Side-chain edits in an antibody Fv against transcription-repair coupling factor

The target is bacterial transcription-repair coupling factor, possibly a single domain of it: MFVHHVFFWLSNAGSAEDRAQLLEGLNSLKEIEEIRQLHIGVPADTNRPVIDSSYEFSLLMLFESKEAHDAYQVHPVHQEFVQKCSSLWSKVVIYDAVEA

The starting antibody Fv has a heavy and a light chain, each numbered sequentially: VH: EVQLVESGGGLVQPGGSLRLSCAASGFKFEFSPMNWVRQAPGKGLEWVGEIQDILTGGTTHYAESVKGRFTISRDDSKNSLYLQMNSLKTEDTAVYYCARILVFGSPSKNSDANKSPWGQGTTVTVSS VL: DIVMTQTPLSLSVTPGQPASISCKSSQSLVDSNGYTYLNWVLQKPGQSPQRLIYEASKRDSGVPDRFSGSGSGTDFTLKISRVEAEDVGVYYCMQLRDGITFGQGTKLEIK

Structure prediction before any mutation:
């Protein structure tokens, strides 16, 4: 199991239009068959100093293998997402994980 | 303003080396695929190679005519694209363009997403 | 390598008349996901190339509707319904399916 977890911050914080456009782009990734499981989230209503709630969207993806993740990475739908949506974010943070 | 500016061209002897630079501004360079394209005097356009953006794996691909001699790299912290040219031949004489070549168009009116700029070019002359 | 063959290589057109440029690829430019990897670009005199048409038939933003692209598979056409003086330059088809390859170019001149 390969976990690919991506966090996005908007360039224009508070822009409803940009937020909706990025969310539409994230939903388009659901077409990619290599993704075993996909979750699109927002910061939960939790409030402790250790919690970073500053991001706009959380994109969590599970892949059967690193090879499946690599195929996703070059998939035309993913390339289209990056080309259309990258102007909407100011920051992206990625955490990739495998079983301990 | 979206802009690409090439530099580093010049006169070099066959077998020599030269490094071209391309400075990018006005778009999210690190999330953009970048290309080098050349045009020999009086000839058409010829692709040299590409380097993918960081989210697409950052891989490079080259035209057969330059494989093993040319290396494309990028420095996203400096918004800069590079072309290292080794073992230069007279047939490498051309104007070299850096370009953001996009496969997909965007239906949105976001101008940065649709911009596919080319620089003004830098001239490389390989002659004894 | 995918070879791109353009015809004609030169056109001389009276203003207001139509123009048509053919482009043929040595292999299909449609992948298994249905994307068509064919662009048309124009290089005006003294300028860098600019994209006109993407995905064979879609006009880029700001491109006049007198420009239209058509075709699929290996055969593609760029048409200009009414040529204007500002349309002069060299037109290239380009494939983006396996690396990038350009056609030879079609020089458009005003008669």
């Amino acid at each position: 199991m390969f976990v690919h977890h991506v966090f996005f911050w908007l360039s224009n914080a508070g822009s409803a239009e940009d937020r909706a456009q990025l969310l539409e782009g994230l939903n388009s990734l659901k077409e990619i068959e290599e993704i075993r499981q996909l979750h699109i989230g927002v910061p939960a209503d939790t409030n402790r100093p250790v919690i970073d709630s500053s991001y706009e969207f959380s994109l969590l993806m599970l892949f059967e293998s690193k090879e499946a993740h690599d195929a996703y990475q070059v998939h035309p739908v993913h390339q289209e997402f990056v080309q259309k949506c990258s102007s909407l974010w100011s920051k992206v943070v990625i955490y990739d994980a495998v079983e301990a | 303003e979206v802009q690409l500016v090439e530099s580093g061209g010049g006169l070099v002897q066959p077998g020599g080396s030269l490094r071209l630079s391309c400075a990018a501004s006005g778009f999210k360079f690190e999330f953009s695929p970048m290309n080098w394209v050349r045009q020999a005097p009086g000839k058409g356009l010829e692709w040299v190679g590409e380097i993918q953006d960081i989210l697409t794996g950052g891989t490079t691909h080259y035209a057969e005519s330059v494989k093993g001699r040319f290396t494309i790299s990028r420095d996203d912290s400096k918004n800069s694209l590079y072309l290292q040219m080794n073992s230069l031949k007279t047939e490498d004489t051309a104007v070299y363009y850096c370009a953001r070549i996009l496969v997909f168009g965007s239906p949105s009116k976001n101008s940065d997403a649709n911009k596919s700029p080319w620089g003004q070019g830098t001239t490389v002359t390989v002659s004894s | 390598d995918i070879v791109m063959t353009q015809t004609p290589l030169s056109l001389s057109v009276t203003p207001g008349q139509p123009a048509s440029i053919s482009c043929k690829s040595s292999q299909s430019l449609v992948d298994s996901n249905g994307y068509t990897y064919l662009n048309w670009v124009l290089q005006k005199p003294g300028q860098s190339p600019q994209r006109l048409i993407y995905e064979a038939s879609k006009r880029d933003s700001g491109v006049p509707d007198r420009f239209s692209g058509s075709g699929s598979g290996t055969d593609f056409t760029l048409k200009i319904s009414r040529v204007e003086a500002e349309d002069v330059g060299v037109y290239y088809c380009m494939q983006l399916r396996d690396g990038i390859t350009f056609g030879q170019g079609t020089k458009l001149e005003i008669k």

All structures and effects on binding described here are computed predictions, and none was measured in an experiment.

The first variant, heavy F104V, is predicted to be damaging relative to the starting design. In CDR-H3, heavy Phe104 lies against target Pro76, Gln79, Glu80 and Gln83, and its backbone forms a hydrogen bond to that Gln83. Valine keeps the bond and touches target Glu80 and Lys84, but gives up the other packing contacts. Light Tyr35 also loses its hydrogen bond to target Glu80. A short, branched side chain probably cannot cover this length of helix as a ring can.

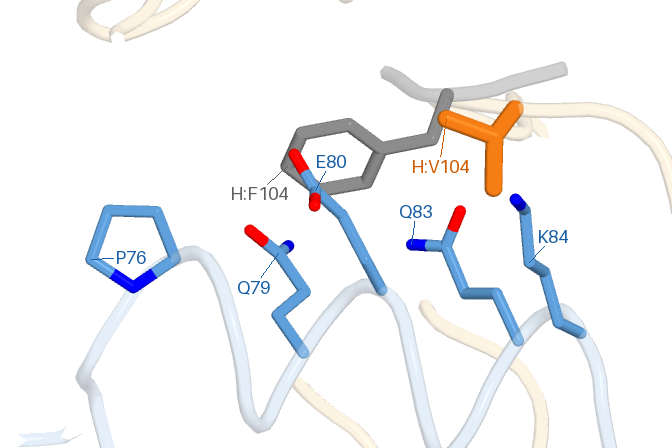
Heavy F104V is shown with the old side chain in gray, the new one in orange, and target Pro76, Gln79, Glu80, Gln83 and Lys84 in blue. Dashes in these pictures mark polar contacts in a single prediction; only those that persist from model to model count as bonds in the text.

With heavy F31W, predicted binding is reduced. Heavy Phe31, in CDR-H1, rests against target Ser86 and Trp89. Tryptophan retains both and reaches target Val92, while heavy Val103 gains a backbone hydrogen bond to target Gln83 and heavy Asn110 meets target Ser87. Light Tyr35, however, leaves target Pro76. These changes are mostly gains and do not readily explain the result.

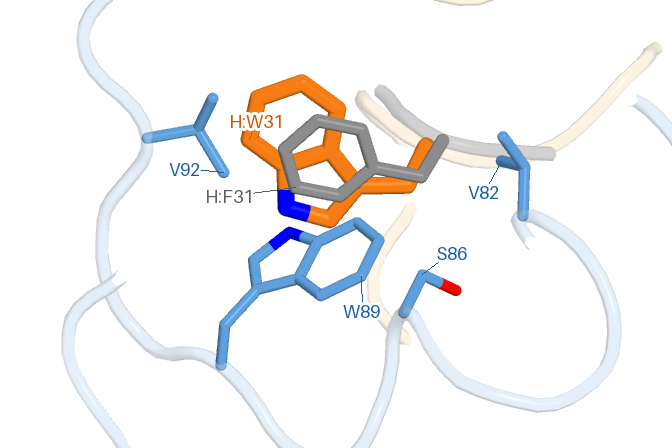
Heavy F31W is shown beside target Val82, Ser86, Trp89 and Val92.

Heavy F31I is predicted to be very harmful. Where phenylalanine sits against target Ser86 and Trp89, the isoleucine variant cannot be placed reliably, so its contacts are unknown. Since both a larger ring and a branched aliphatic group do worse, the site appears to prefer the size and flat shape of phenylalanine.

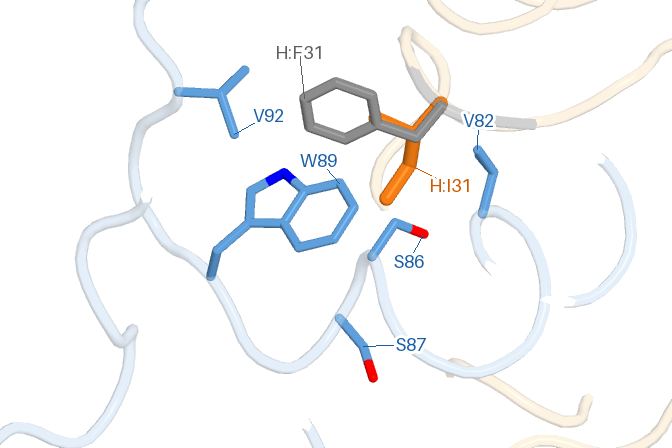
Heavy F31I is shown with target Val82, Ser86, Ser87, Trp89 and Val92.

Heavy V103Y, in CDR-H3, leaves predicted binding essentially unchanged. Valine only grazes target Gln83, whereas tyrosine forms a hydrogen bond to it through the backbone. Such a bond makes no direct use of the ring, which may be why the added bulk brings no benefit. The starting design remains the best design so far.

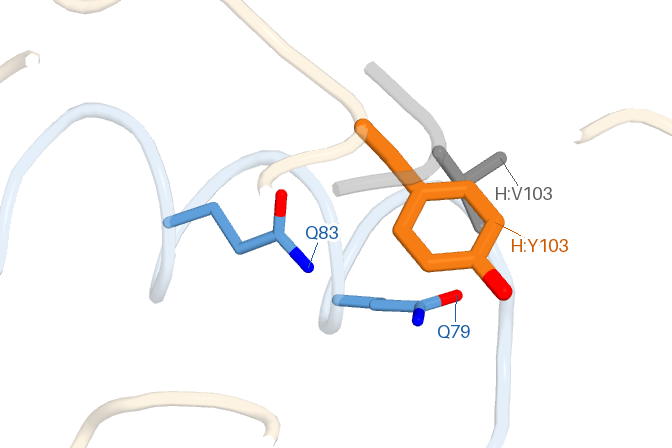
Heavy V103Y is shown near target Gln79 and Gln83.

The combination heavy T56S + heavy P107Y is predicted to be advantageous. In CDR-H2, heavy Thr56 lies against target Val74 and Gln79, and the smaller serine only skims that surface. In CDR-H3, heavy Pro107 touches target Lys84, while tyrosine spreads across target Gln21, Lys84, Cys85 and Leu88. It also forms a hydrogen bond to target Glu24 and a backbone-to-backbone bond with target Lys84.

Nearby, the backbones of heavy Leu55 and Val103 gain bonds to target Gln73 and Gln83, respectively, and heavy Phe104 replaces heavy Ser106 in packing against target Lys84. Exchanging proline for tyrosine supplies a broad ring and frees a backbone NH, a plausible source of the gain, but the effects of the two edits cannot be separated here. Both are carried forward.

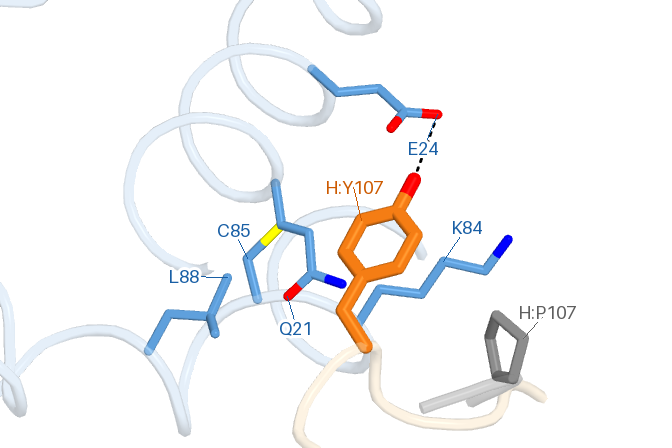
Heavy P107Y is shown with target Gln21, Glu24, Lys84, Cys85 and Leu88, with the old binder laid onto the new pose.

Predicted binding is improved by light N33Y. In CDR-L1, light Asn33 makes only glancing contact with target His75, Pro76 and Val77. Tyrosine settles against these residues and forms a hydrogen bond to the histidine, although the heavy Leu55 backbone loses its bond to target Gln73. The longer side chain seems to fill a gap, offering a ring to the nonpolar proline and valine and a polar group to the histidine. This variant becomes the best design so far.

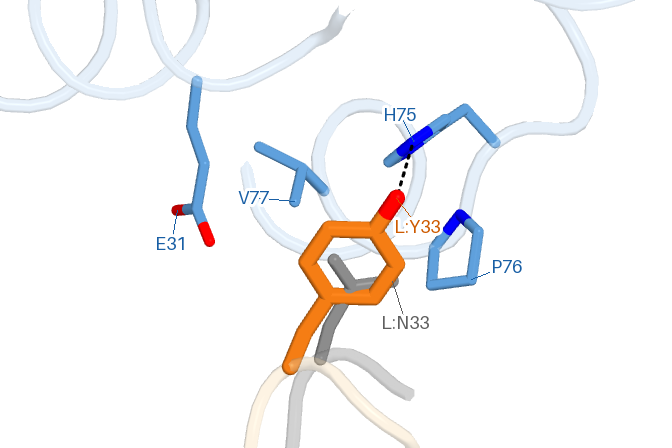
Light N33Y is shown with target Glu31, His75, Pro76 and Val77.

Light Y37H, in the same loop, is predicted to be harmful. Light Tyr37 brushes target Pro76 and Gln79, and histidine makes no lasting contact with the target. The bond from heavy Leu55 to target Gln73 returns without rescuing the variant. So little direct contact is lost that the tyrosine may matter mainly as a support for neighboring binder residues.

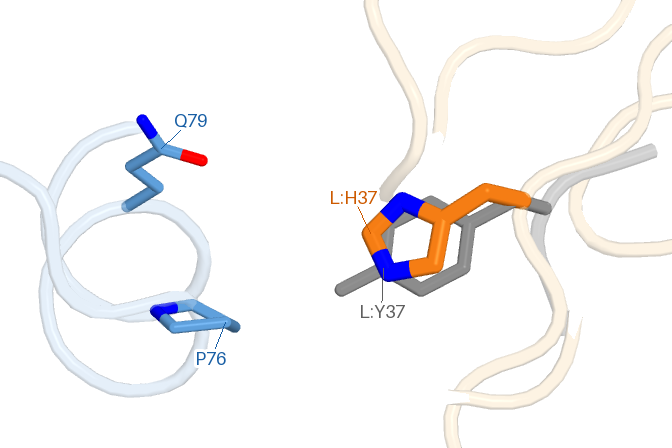
Light Y37H is shown near target Pro76 and Gln79.

With heavy S56R, predicted binding is sharply reduced. Serine sits at the fringe of target Gln73, Val74 and His78, and arginine is just as loosely associated with target Gln73, Val74 and Gln79. The larger changes occur elsewhere. Heavy Leu55 leaves target Trp89, and heavy Ser106 loses the hydrogen bonds it now makes to the target Lys84 backbone and to target Ser87, although the heavy Gly105 backbone gains one to target Gln83. Accommodating a long, charged side chain may shift the loops away from useful contacts.

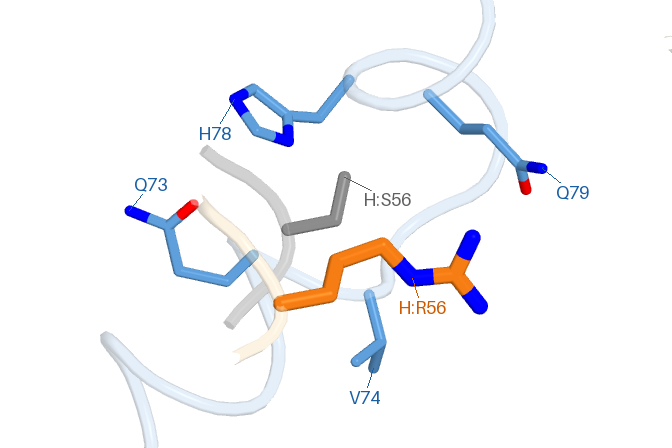
Heavy S56R is shown beside target Gln73, Val74, His78 and Gln79.

Heavy S106R is predicted to be tolerated, with no clear gain. The serine's hydrogen bonds to the target Lys84 backbone and target Ser87 give way to arginine bonds to the target Gln83 backbone and target Ser86. Light Tyr33 loses contact with target Val77. One set of polar contacts apparently substitutes for another at this end of the helix, and serine is retained.

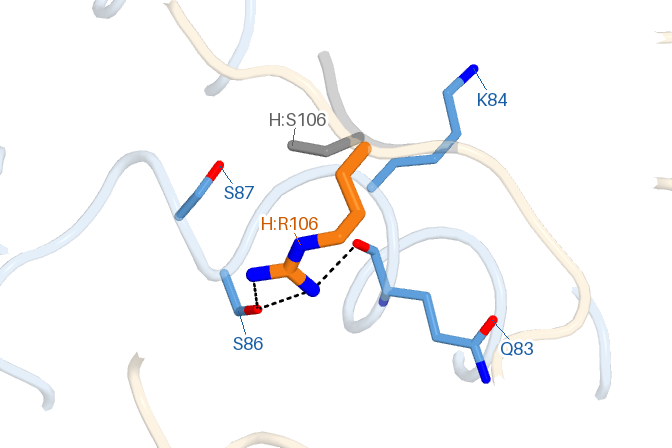
Heavy S106R is shown with target Gln83, Lys84, Ser86 and Ser87.

Together, heavy L55Q + heavy S56P are predicted to be severely damaging. Heavy Leu55 ordinarily nestles against target Val82 and Trp89, with heavy Ser56 at the edge of the interface. Neither replacement holds a contact with the target, and heavy Lys28 loses its hydrogen bond to target Ser11. Polar glutamine may be a poor partner for the hydrophobic patch, and proline may distort CDR-H2, but this variant cannot assign the loss to either.

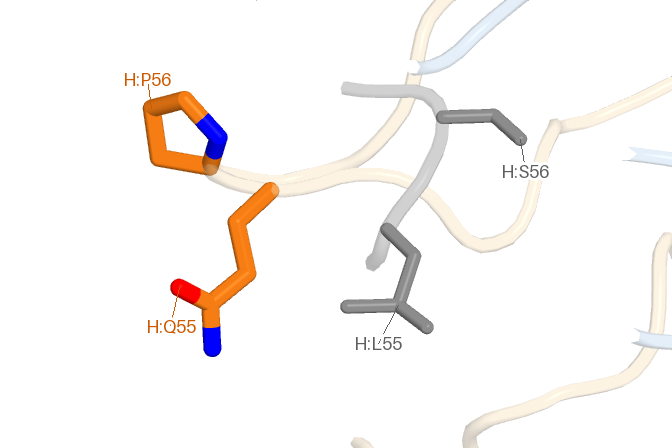
Heavy L55Q + heavy S56P are shown with the old binder laid onto the new pose and no target residue within drawing range.

The pair heavy S56N + light Y35F is predicted to be harmless but brings no advantage. Where serine hardly reaches the target, heavy Asn56 forms a hydrogen bond to target His78 and rests against target Gln79. Light Phe35 keeps the tyrosine's packing with target Pro76, Val77 and Glu80 but, lacking a hydroxyl, loses the hydrogen bond to the glutamate. A gain may offset a loss, or both edits may be neutral. Neither is carried forward.

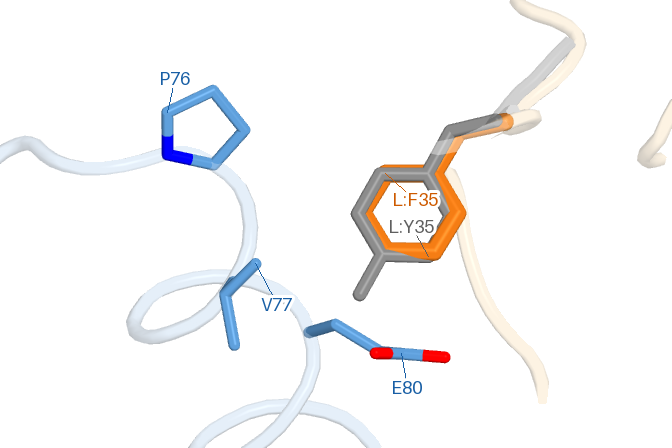
Light Y35F is shown beside target Pro76, Val77 and Glu80.

Heavy Y107K reduces predicted binding. Tyrosine covers target Gln21, Lys84, Cys85 and Leu88 and pairs its backbone with that of target Lys84, while lysine finds no stable partner. Heavy Ser106 also loses its bond to target Ser87, and light Tyr33 its contact with target Val77. A flexible, charged chain is probably a poor substitute for a ring on this surface, particularly beside a target lysine.

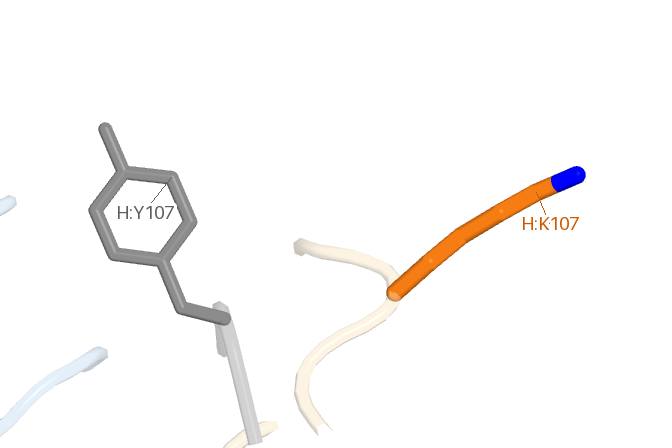
Heavy Y107K is shown with the old binder laid onto the new pose and no target residue near enough to draw.

Heavy S106W is predicted to be highly damaging. Tryptophan leans against target Gln83 and Ser87 but replaces neither of the serine's hydrogen bonds, to the target Lys84 backbone and to target Ser87. Because the long arginine is tolerated here, size alone is an unlikely explanation. The position seems to need a side chain that can reach a hydrogen-bonding partner, which a rigid indole may be unable to do.

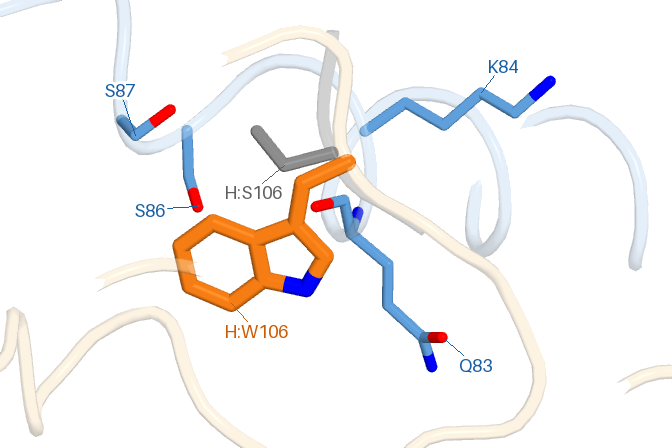
Heavy S106W is shown with target Gln83, Lys84, Ser86 and Ser87.

With heavy Y107F, predicted binding is about unchanged. Phenylalanine preserves the packing against target Gln21, Lys84 and Cys85 and the backbone bond to target Lys84, trading contact with target Leu88 for target Glu24. The heavy Leu55 backbone regains its bond to target Gln73. Set beside the lysine variant, this suggests that the ring matters and the hydroxyl is dispensable. Tyrosine stays in place.

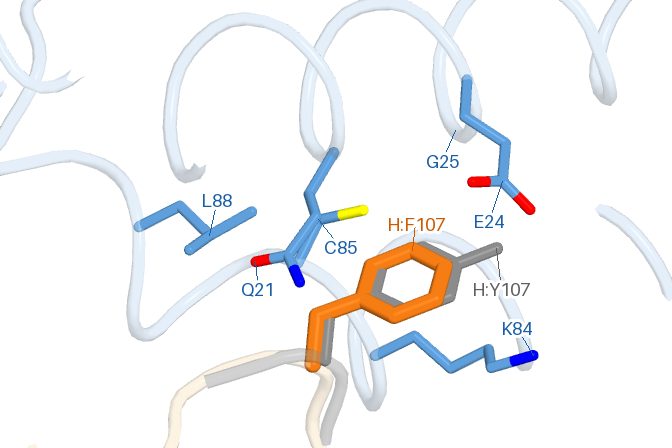
Heavy Y107F is shown with target Gln21, Glu24, Gly25, Lys84, Cys85 and Leu88.

Heavy K28Q, in CDR-H1, is predicted to be helpful. Lysine touches target Ser87 and forms hydrogen bonds to target Ser11 and the target Trp89 backbone. Glutamine gives up target Ser11 and bonds to the backbones of target Ser86, Ser87 and Trp89, while heavy Leu55 again bonds to target Gln73. An amide can both donate and accept hydrogen bonds, which probably suits the backbone groups exposed where a helix ends. This variant is now the best design so far.

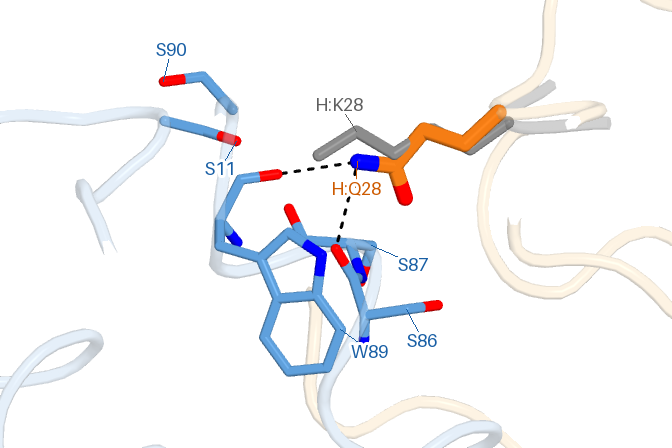
Heavy K28Q is shown with target Ser11, Ser86, Ser87, Trp89 and Ser90.

Light Y35L is predicted to be tolerated, without improvement. Leucine still lies against target Pro76 and Glu80, but loses the tyrosine's contact with target Val77 and its hydrogen bond to the glutamate. Light Tyr33 also leaves target Pro76, and heavy Leu55 loses its bond to target Gln73. Nonpolar packing appears sufficient at this position, although the edit is not kept.

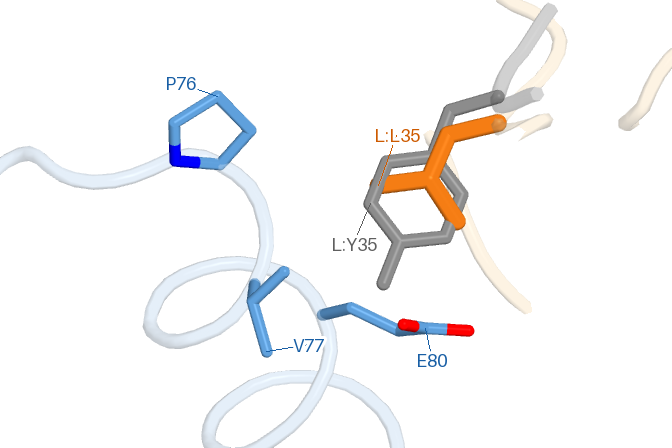
Light Y35L is shown beside target Pro76, Val77 and Glu80.

Light Y37P lowers predicted binding. The tyrosine's faint contact with target Pro76 and Gln79 disappears, and proline offers nothing in return. As with histidine, the contacts explain little, which is consistent with tyrosine helping to hold the binding site in shape.

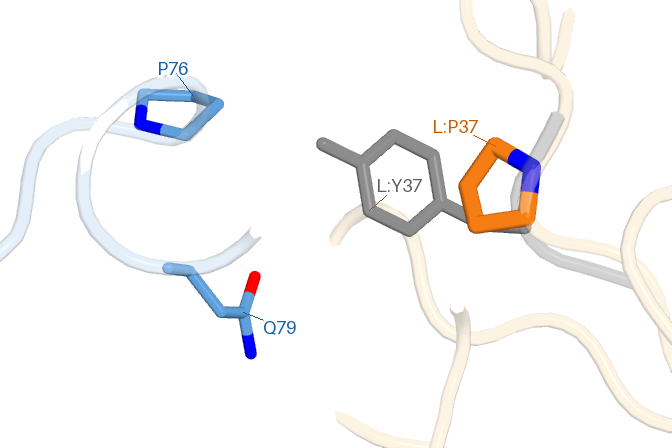
Light Y37P is shown near target Pro76 and Gln79.

With heavy D53Y + heavy S108K, predicted binding is greatly reduced. In CDR-H2, heavy Asp53 only grazes target Val82, and tyrosine packs against it. In CDR-H3, heavy Ser108 skims target Lys84, Ser87 and Leu88, whereas lysine rests on that leucine and forms a salt bridge with target Asp18. Heavy Gln28 gains contacts with target Ser86, and heavy Phe31 shifts from target Val92 to Val82. However, heavy Gln28 and Leu55 both lose their hold on target Trp89. Disturbing this patch may outweigh the new salt bridge, though neither edit can be blamed alone, and both are dropped.

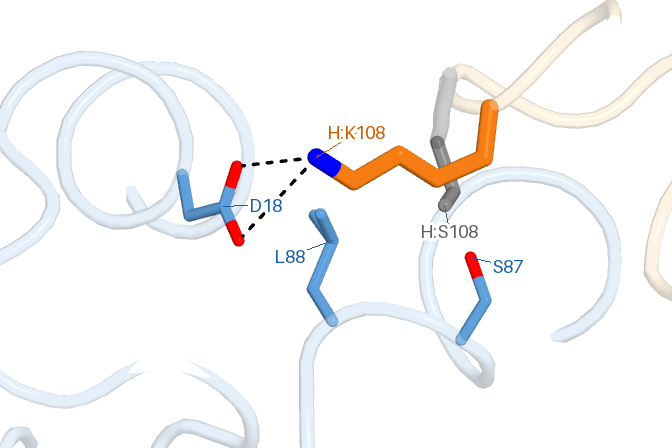
Heavy S108K is shown with target Asp18, Ser87 and Leu88.

The best design overall carries heavy K28Q + heavy T56S + heavy P107Y + light N33Y. Its predicted binding is greatly improved over the starting design, and its interface is modelled with confidence.

The final sequence is: VH: EVQLVESGGGLVQPGGSLRLSCAASGFQFEFSPMNWVRQAPGKGLEWVGEIQDILSGGTTHYAESVKGRFTISRDDSKNSLYLQMNSLKTEDTAVYYCARILVFGSYSKNSDANKSPWGQGTTVTVSS VL: DIVMTQTPLSLSVTPGQPASISCKSSQSLVDSYGYTYLNWVLQKPGQSPQRLIYEASKRDSGVPDRFSGSGSGTDFTLKISRVEAEDVGVYYCMQLRDGITFGQGTKLEIK

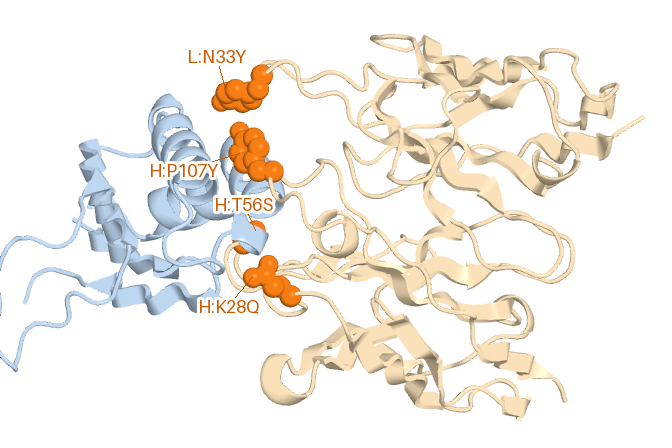
The whole final complex is shown with the target in pale blue, the binder in pale orange, and the side chains that differ from the start as orange spheres.

The predictions favor a binder that lays aromatic rings along the target's helical surface from Pro76 to Leu88. Light Tyr33 covers one end, at target His75, Pro76 and Val77, heavy Phe104 spans the middle, and tyrosine or phenylalanine at heavy 107 covers target Gln21, Lys84 and Cys85. Alongside, heavy Phe31 and Leu55 share the hydrophobic patch around target Trp89. Hydrogen bonds complete the fit, from the CDR-H3 backbone to target Gln83 and Lys84, and from glutamine at heavy 28 and serine or arginine at heavy 106 to the end of the helix. Tyrosine is preferred at light 37 despite its slight contact, whereas light 35 accepts leucine and heavy 103 accepts tyrosine.

The predictions disfavor tryptophan or isoleucine at heavy 31, valine at heavy 104, tryptophan at heavy 106, lysine at heavy 107, and arginine at heavy 56, where small polar side chains appear to fit. They also disfavor variants that pull heavy Leu55 away from target Trp89, even when new contacts form elsewhere.